Substitutions in a nanobody designed against a BolA family transcriptional regulator

The target was a BolA family transcriptional regulator from a Marinimicrobia bacterium. The site comprised a set of β-strands with their neighbouring helices and loops. Nothing was measured experimentally, and all structures and effects on binding were predicted by computation.

Target sequence: MLDQIEKQIRANLDVSHFEIRDDSEMHSGHSGNSSGGGHFTALIVSADFHGLPLLKRHRLVYHALGDLMGGSIHAFSMKTLTPDEIDSD

Starting nanobody (VHH, 126 residues): QVQLVETGGGLVQPGGSLRLSCTASGFNIKFYDMRWVRQAPGKGLEWLSGIDVFSVVITYADSVKGRFTISRDNAKNTLYLQMNSLQPDDTAVYFCAADGLPIFTPDGIYYQPDYWGQGTQVTVSS

Backbone model:
Amino acid sequence: MLDQIEKQIRANLDVSHFEIRDDSEMHSGHSGNSSGGGHFTALIVSADFHGLPLLKRHRLVYHALGDLMGGSIHAFSMKTLTPDEIDSD
Amino acid sequence: QVQLVETGGGLVQPGGSLRLSCTASGFNIKFYDMRWVRQAPGKGLEWLSGIDVFSVVITYADSVKGRFTISRDNAKNTLYLQMNSLQPDDTAVYFCAADGLPIFTPDGIYYQPDYWGQGTQVTVSS
Repeated sequence: MLDQIEKQIRANLDVSHFEIRDDSEMHSGHSGNSSGGGHFTALIVSADFHGLPLLKRHRLVYHALGDLMGGSIHAFSMKTLTPDEIDSD
Repeated sequence: QVQLVETGGGLVQPGGSLRLSCTASGFNIKFYDMRWVRQAPGKGLEWLSGIDVFSVVITYADSVKGRFTISRDNAKNTLYLQMNSLQPDDTAVYFCAADGLPIFTPDGIYYQPDYWGQGTQVTVSS
């Protein structure tokens, strides 16, 4: 599942760095026998976010996820950064 | 019963070092971006440093860059701030904070509350 999400995002965005984690346990008290989708958290660094306000960046990722959103993905938490926005030396 | 507790503050001489700890209870910091903020006497809050949920994006204010190092240990549910080369103008109450990420669903975007500690005093004086 995680590999499919990364593959789908990279197919639609020019990604220089990508992290993803399954955070479905965050829903506390729910067993693994739930038939619903999961909660995933991602860090996405892309030059395609340049000049875009946060909402538009999230829309790009949301559209890139396509049918996964509402299917396998129930909730998605994301950080969307340009390469220039990473404050690392 | 959610709580962040800072420890490791105290009195230190100029040029000295301290390591602050911030331990969470009632929630797991692994799901949160974490940051350190300070408030000097008679001043507003100053953001110092942040570390994201993956520990990949690590940022510092210019005033502390090169002297302070943020880190996290999710297994211990603890955030750290290593402070070196301390000077009198670093005197402040130091707070940790946990920032909830927005949650995107087919129905919309949901925002989570932030959590704050009560602070620990750091005093740099001869």

Residues were numbered sequentially along each chain, without an antibody numbering scheme. In the starting binder, Lys30 and Asp33 of CDR1 formed salt bridges with target Glu25 and Lys79, respectively. Phe54 and Val56 of CDR2 lay on the strands around target Glu19 and Leu43. CDR3 ran beside the target strand beginning at Ala75 and hydrogen-bonded to it. Each mutant was made from the best design so far and compared with it, and only superior mutants were carried forward.

1. D33F decreased predicted affinity. The aspartate had formed a salt bridge with target Lys79, whereas phenylalanine could only rest against that lysine. Backbone hydrogen bonds from binder Val53 to target Arg21 and from binder Pro102 to target Ser77 also disappeared. Nonpolar contact was probably poor compensation for the charge pair.

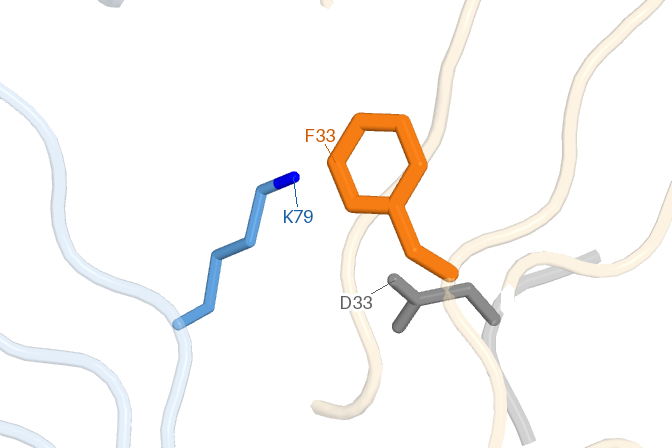
D33F beside target Lys79, with the old side chain in gray, the new one in orange and the target in blue. Each close-up shows one of several predicted models, with close polar atoms joined by dashes; some don't hold up in repeat predictions, and the text doesn't count them.

2. F54H produced a large predicted loss. The phenyl ring had covered target Glu19, Ile20, Arg21, Thr41, Ala42 and Leu43, and with histidine the binder could not be placed reliably. A smaller, more polar ring presumably suited the carbon-rich surface of this patch poorly.

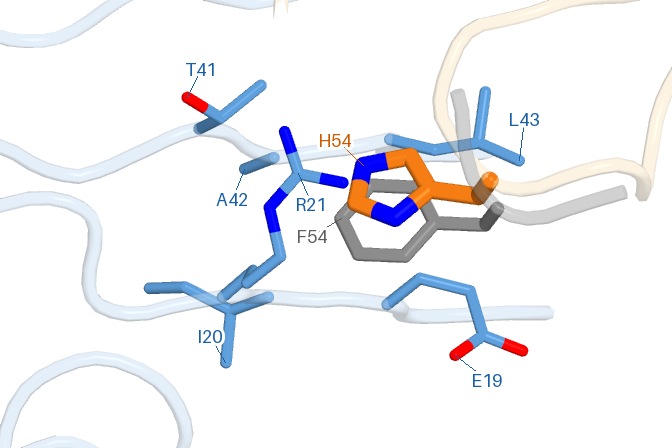
F54H with target Glu19, Ile20, Arg21, Thr41, Ala42 and Leu43.

3. The mutant combining V53K and L101I was inferior by the score. Binder Lys53 reached target Thr41 but lacked the valine's backbone hydrogen bond to target Arg21, perhaps because the two positive side chains repelled each other. Binder Ile101 still touched target Ser77, although its neighbour Pro102 no longer hydrogen-bonded there. Either substitution could have been responsible.

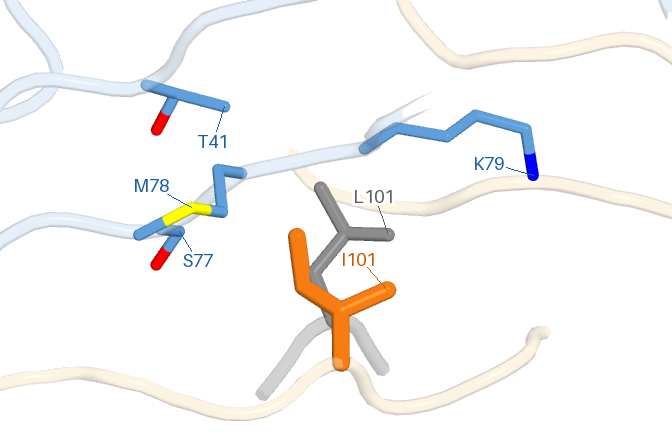
L101I with target Thr41, Ser77, Met78 and Lys79.

4. F104T left predicted affinity about the same. Threonine exchanged the ring's packing against target His58, Phe76 and Met78 for contact with Tyr62, while the main-chain hydrogen bond to target Phe76 persisted. Binder Pro102 now touched target His58 instead of bonding to Ser77. An aromatic ring thus seemed dispensable here.

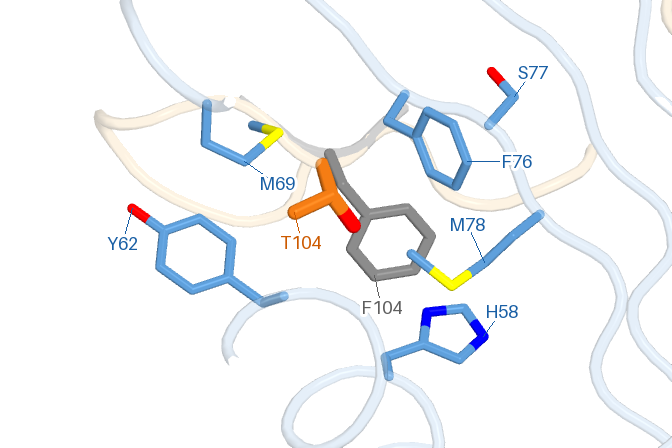
F104T with target His58, Tyr62, Phe76 and Met78.

5. L101N with P102V gave neither a predicted gain nor a loss. Both new residues only grazed the target, giving up the packing and hydrogen bond their predecessors had made with target Ser77. A new salt bridge between binder framework Lys65 and target Asp89 may have compensated.

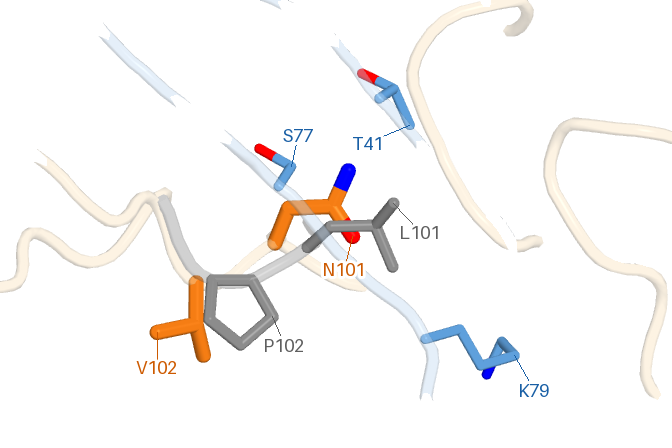
P102V and L101N with target Thr41, Ser77 and Lys79.

6. F54V, L101F and I103L together decreased predicted affinity sharply. The original residues had contacted the target at the Thr41 patch, at Ser77, and at His39 and Ala75, respectively, but the mutant had no dependable binding geometry. Valine may have been too small to replace the ring, although the CDR3 substitutions could also have contributed.

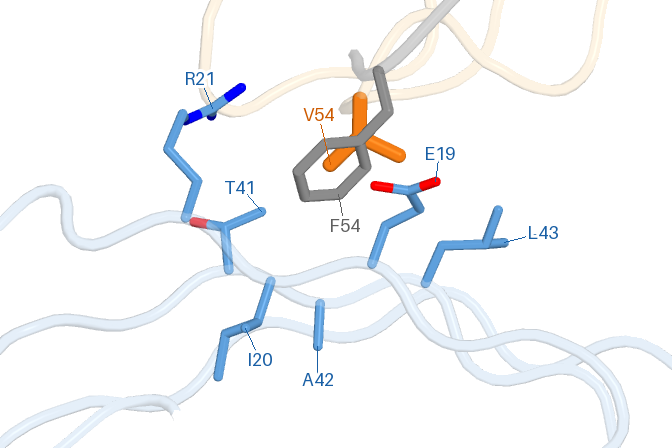
F54V with target Glu19, Arg21, Thr41 and Leu43.

7. Pairing L101N with F104R brought a predicted loss. Binder Asn101 scarcely reached target Ser77. Binder Arg104 kept the main-chain bond to target Phe76 but lay against Tyr62 instead of His58, Phe76 and Met78. Hydrogen bonds to target Arg21 and Ser77 were lost. Because L101N had been tolerated in mutant 5, arginine was the likelier cause, though it was not tested alone.

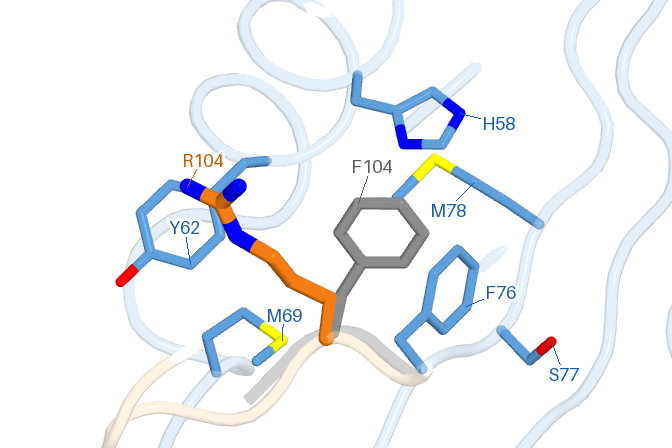
F104R with target His58, Tyr62, Phe76 and Met78.

8. With D52V and I103T, the design was inferior by the score. Binder Thr103 left target His39 and Ala75 to hydrogen-bond with Ser77, while binder Val52 largely lost contact with target Lys79. A new main-chain bond to target Met78 came with the loss of backbone bonds to Arg21 and Ser77. Removing a negative charge near the lysine may also have been costly.

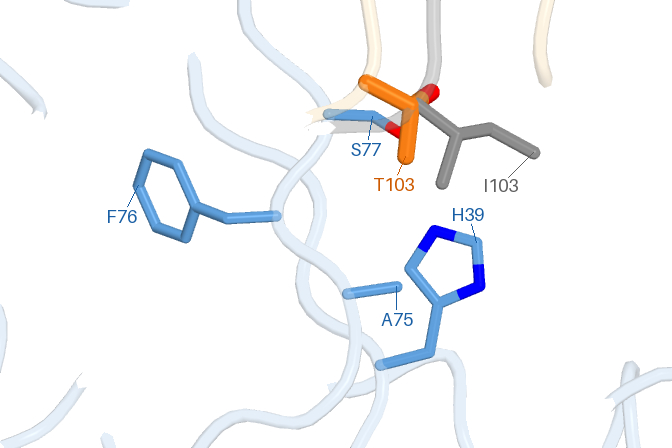
I103T with target His39, Ala75, Phe76 and Ser77.

9. P102M increased predicted affinity, and this mutant became the best design so far. Methionine retained the backbone hydrogen bond to target Ser77, and binder Asp33 added packing against target Lys79. These contacts explained little of the gain. Release from proline's backbone constraint may have let CDR3 settle more comfortably along the target strand.

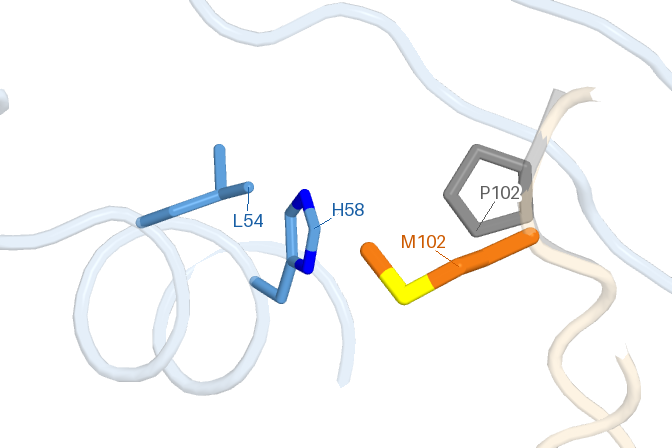
P102M with target Leu54 and His58.

10. Adding D52W, V53D and F104Y to the Met102 design caused a large predicted loss. Each new residue nevertheless made contacts: Trp52 with target Leu43 and Leu81 in place of Lys79, Asp53 through a salt bridge to target Arg21, and Tyr104 through a hydrogen bond to target His58. Meanwhile, binder Lys30 lost its bonds to target Arg21 and Glu25, suggesting that the altered CDR2 had displaced CDR1.

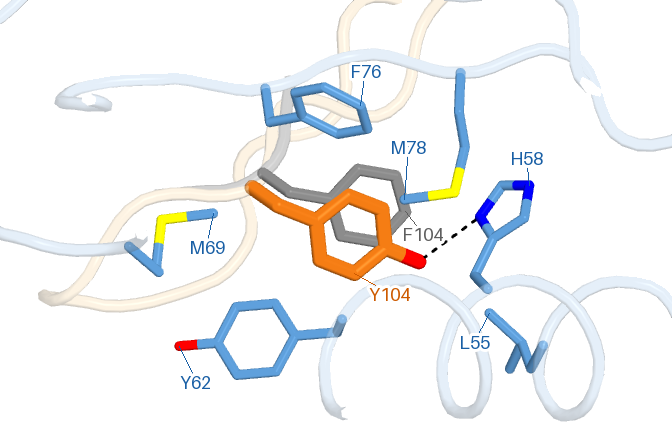
F104Y with target Leu55, His58, Tyr62, Phe76 and Met78.

11. After F54I, predicted affinity decreased. Isoleucine still touched target Glu19, Arg21, Thr41 and Leu43 but missed Ile20 and Ala42, and binder Val56 came away from target Leu43. Hydrophobicity alone was apparently insufficient, and the β-branched side chain may have fitted the sheet less well than the ring.

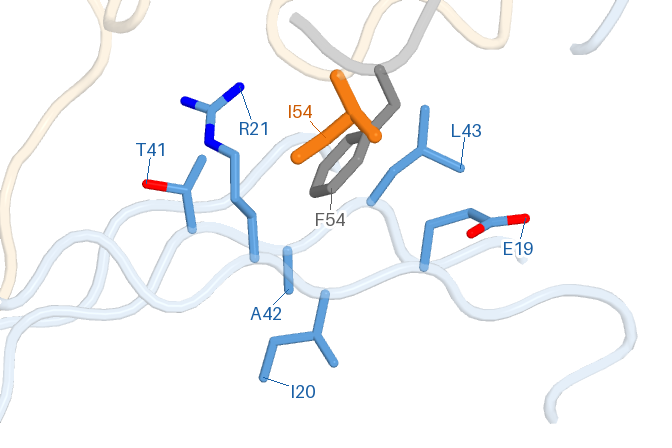
F54I with target Glu19, Ile20, Arg21, Thr41, Ala42 and Leu43.

12. The V56H and P106L mutant was inferior by the score. Binder His56 kept contact with target Leu43 and hydrogen-bonded to His17, but left Glu19. Binder Leu106 touched target Gly70 as well as Met69. The contacts offered no clear explanation, and the two effects could not be separated.

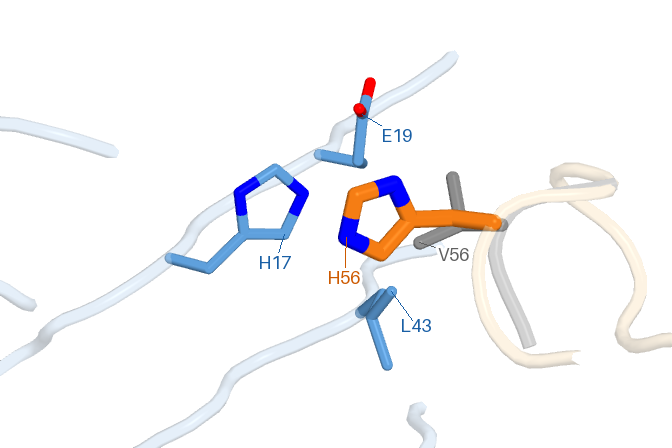
V56H with target His17, Glu19 and Leu43.

13. F54L together with I103V resulted in a predicted loss. Leucine preserved the ring's contacts except that with target Ile20. The shorter binder Val103 lost target His39 and only skimmed the strand from Ala75 to Ser77. Packing against target Glu25 and Lys79 also diminished, so the cost may have been spread across the interface.

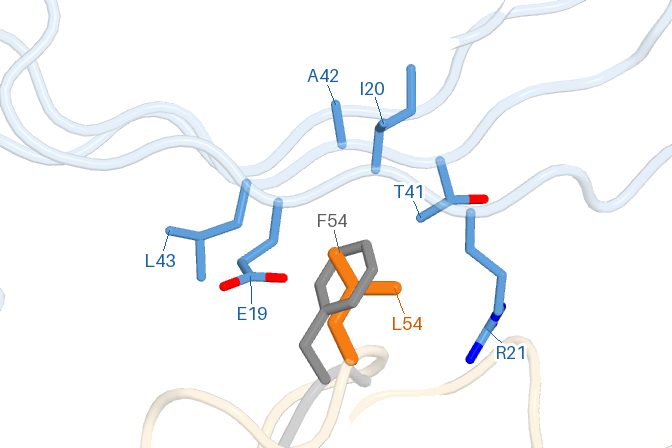
F54L with target Glu19, Ile20, Arg21, Thr41, Ala42 and Leu43.

14. F54L combined with F104Y was superior by the score, and both joined P102M in the best design so far. Binder Leu54 sat as in mutant 13. Binder Tyr104 hydrogen-bonded to target His58 and packed against His58, Tyr62 and Met78, keeping only its main-chain bond with Phe76. Binder Met102 also reached target Leu55. A ring bearing a hydroxyl plausibly suited this partly polar surface, although neither substitution was tested alone.

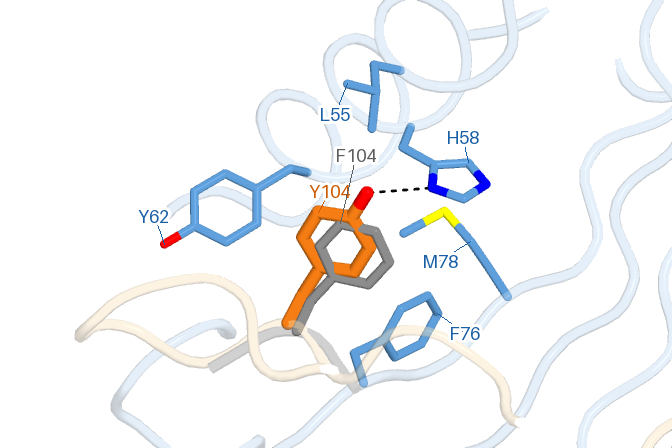
F104Y with target Leu55, His58, Tyr62, Phe76 and Met78.

15. V57W and Q112R greatly decreased predicted affinity. Binder Val57 had touched target Ile86, and tryptophan extended this contact to target Lys79, Leu81 and Glu85. Binder residue 112 remained marginal, shifting from near target Met26 toward His39 and Ser77. The contacts did not account for the decrease.

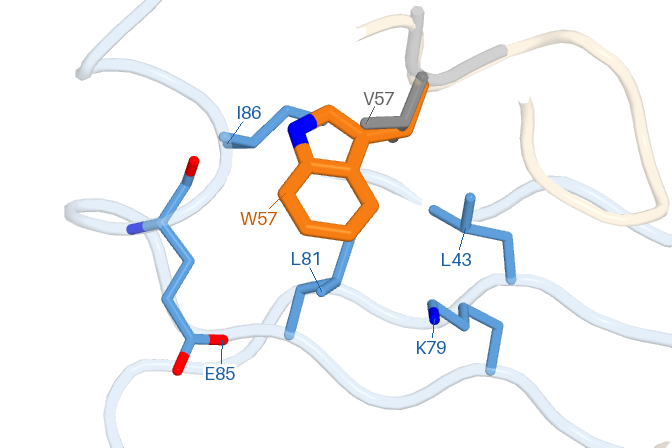
V57W with target Lys79, Leu81, Glu85 and Ile86.

16. The mutant carrying F31G, V57W and Q112R was about level with the best design so far. Glycine gave up the ring's packing against target Asp23, Glu25 and Met26, and binder Lys30 switched its salt bridge from target Glu25 to Asp23. Binder Trp57 lay against target Leu81 and Ile86 and hydrogen-bonded to the Glu85 backbone, while binder Arg112 stayed peripheral. As the only difference from mutant 15, F31G offset that predicted loss, perhaps by letting the binder reseat.

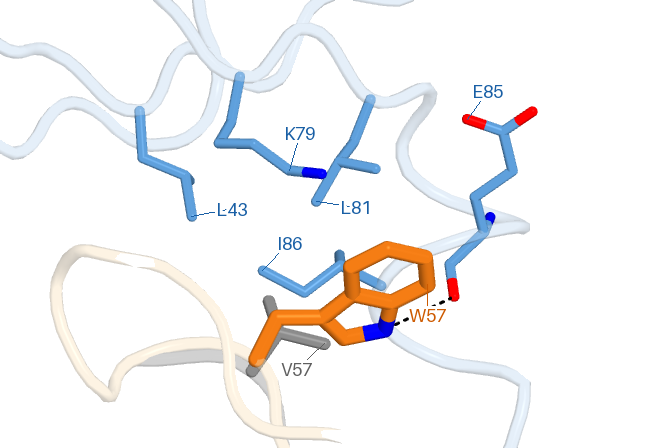
V57W with target Leu43, Leu81, Glu85 and Ile86.

17. V56A led to a large predicted loss. Valine had rested on target Glu19 and Leu43, whereas alanine made no persistent contact. The two missing methyl groups had probably completed the nonpolar cover over the sheet beside binder Leu54.

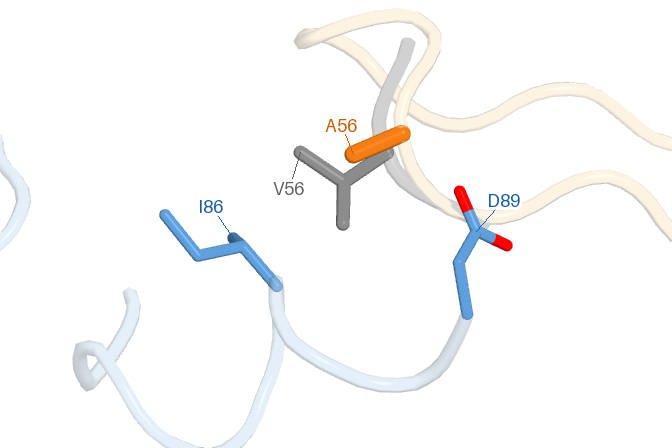
V56A, with the old binder laid onto the new pose and target Ile86 and Asp89 drawn.

18. F31G, M34L and V57W gave a predicted gain, and all three were retained. Binder Trp57 added target Lys79 and Leu81 to the valine's Ile86 contact and hydrogen-bonded to the target Glu85 backbone, as an indole NH can. Binder Gly31 made little contact, while its neighbour Lys30 left target Glu25 and touched Met26. Binder residue 34 had no lasting target contact before or after. The advantage over mutant 16 could have come from an indirect effect of M34L, from keeping binder Gln112, or from both.

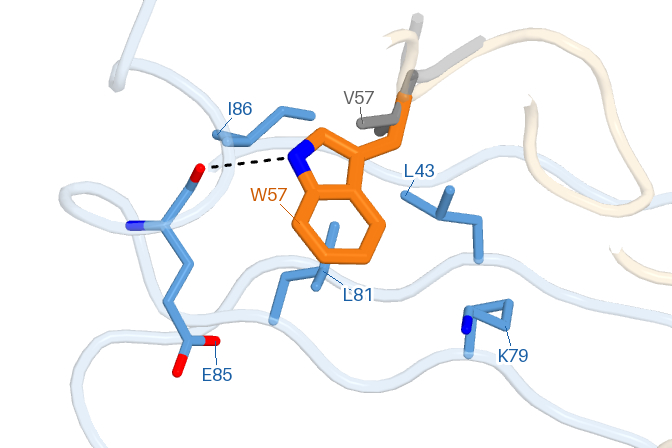
V57W with target Leu43, Lys79, Leu81, Glu85 and Ile86.

Mutant 18 was the best design overall. It carried F31G, M34L, F54L, V57W, P102M and F104Y, was far superior to the starting nanobody by the score, and had a confidently predicted interface.

Final sequence: QVQLVETGGGLVQPGGSLRLSCTASGFNIKGYDLRWVRQAPGKGLEWLSGIDVLSVWITYADSVKGRFTISRDNAKNTLYLQMNSLQPDDTAVYFCAADGLMIYTPDGIYYQPDYWGQGTQVTVSS

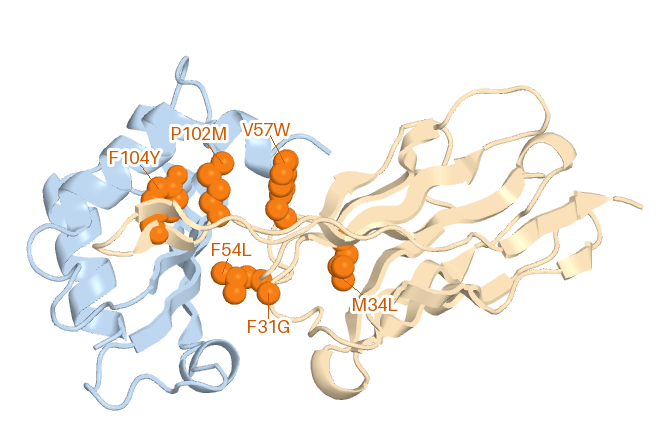
The final complex, with the target in pale blue, the binder in pale orange and side chains that differ from the start as orange spheres.

Overall, the predictions favored a binder that covered the sheet around target Leu43 with nonpolar side chains: phenylalanine or, alongside Tyr104, leucine at binder position 54, and valine at 56. They also favored an acidic residue at binder position 33, opposite target Lys79. In CDR3, they preferred methionine to proline at 102, and the best design held Ile103 against target Ala75, with Tyr104 bonded to target His58 and the Phe76 backbone. Tryptophan at binder position 57 extended the interface around target Leu81 and Glu85, but was favored only together with Gly31 and Leu34.

The predictions disfavored histidine or β-branched residues at binder position 54, alanine at 56 and phenylalanine in place of the charge at 33. Combinations that altered binder Asp52, Val53 or Ile103 were also all inferior, although these positions were never changed alone. Added contacts did not by themselves ensure a predicted gain, particularly when existing bonds to target Arg21 were lost.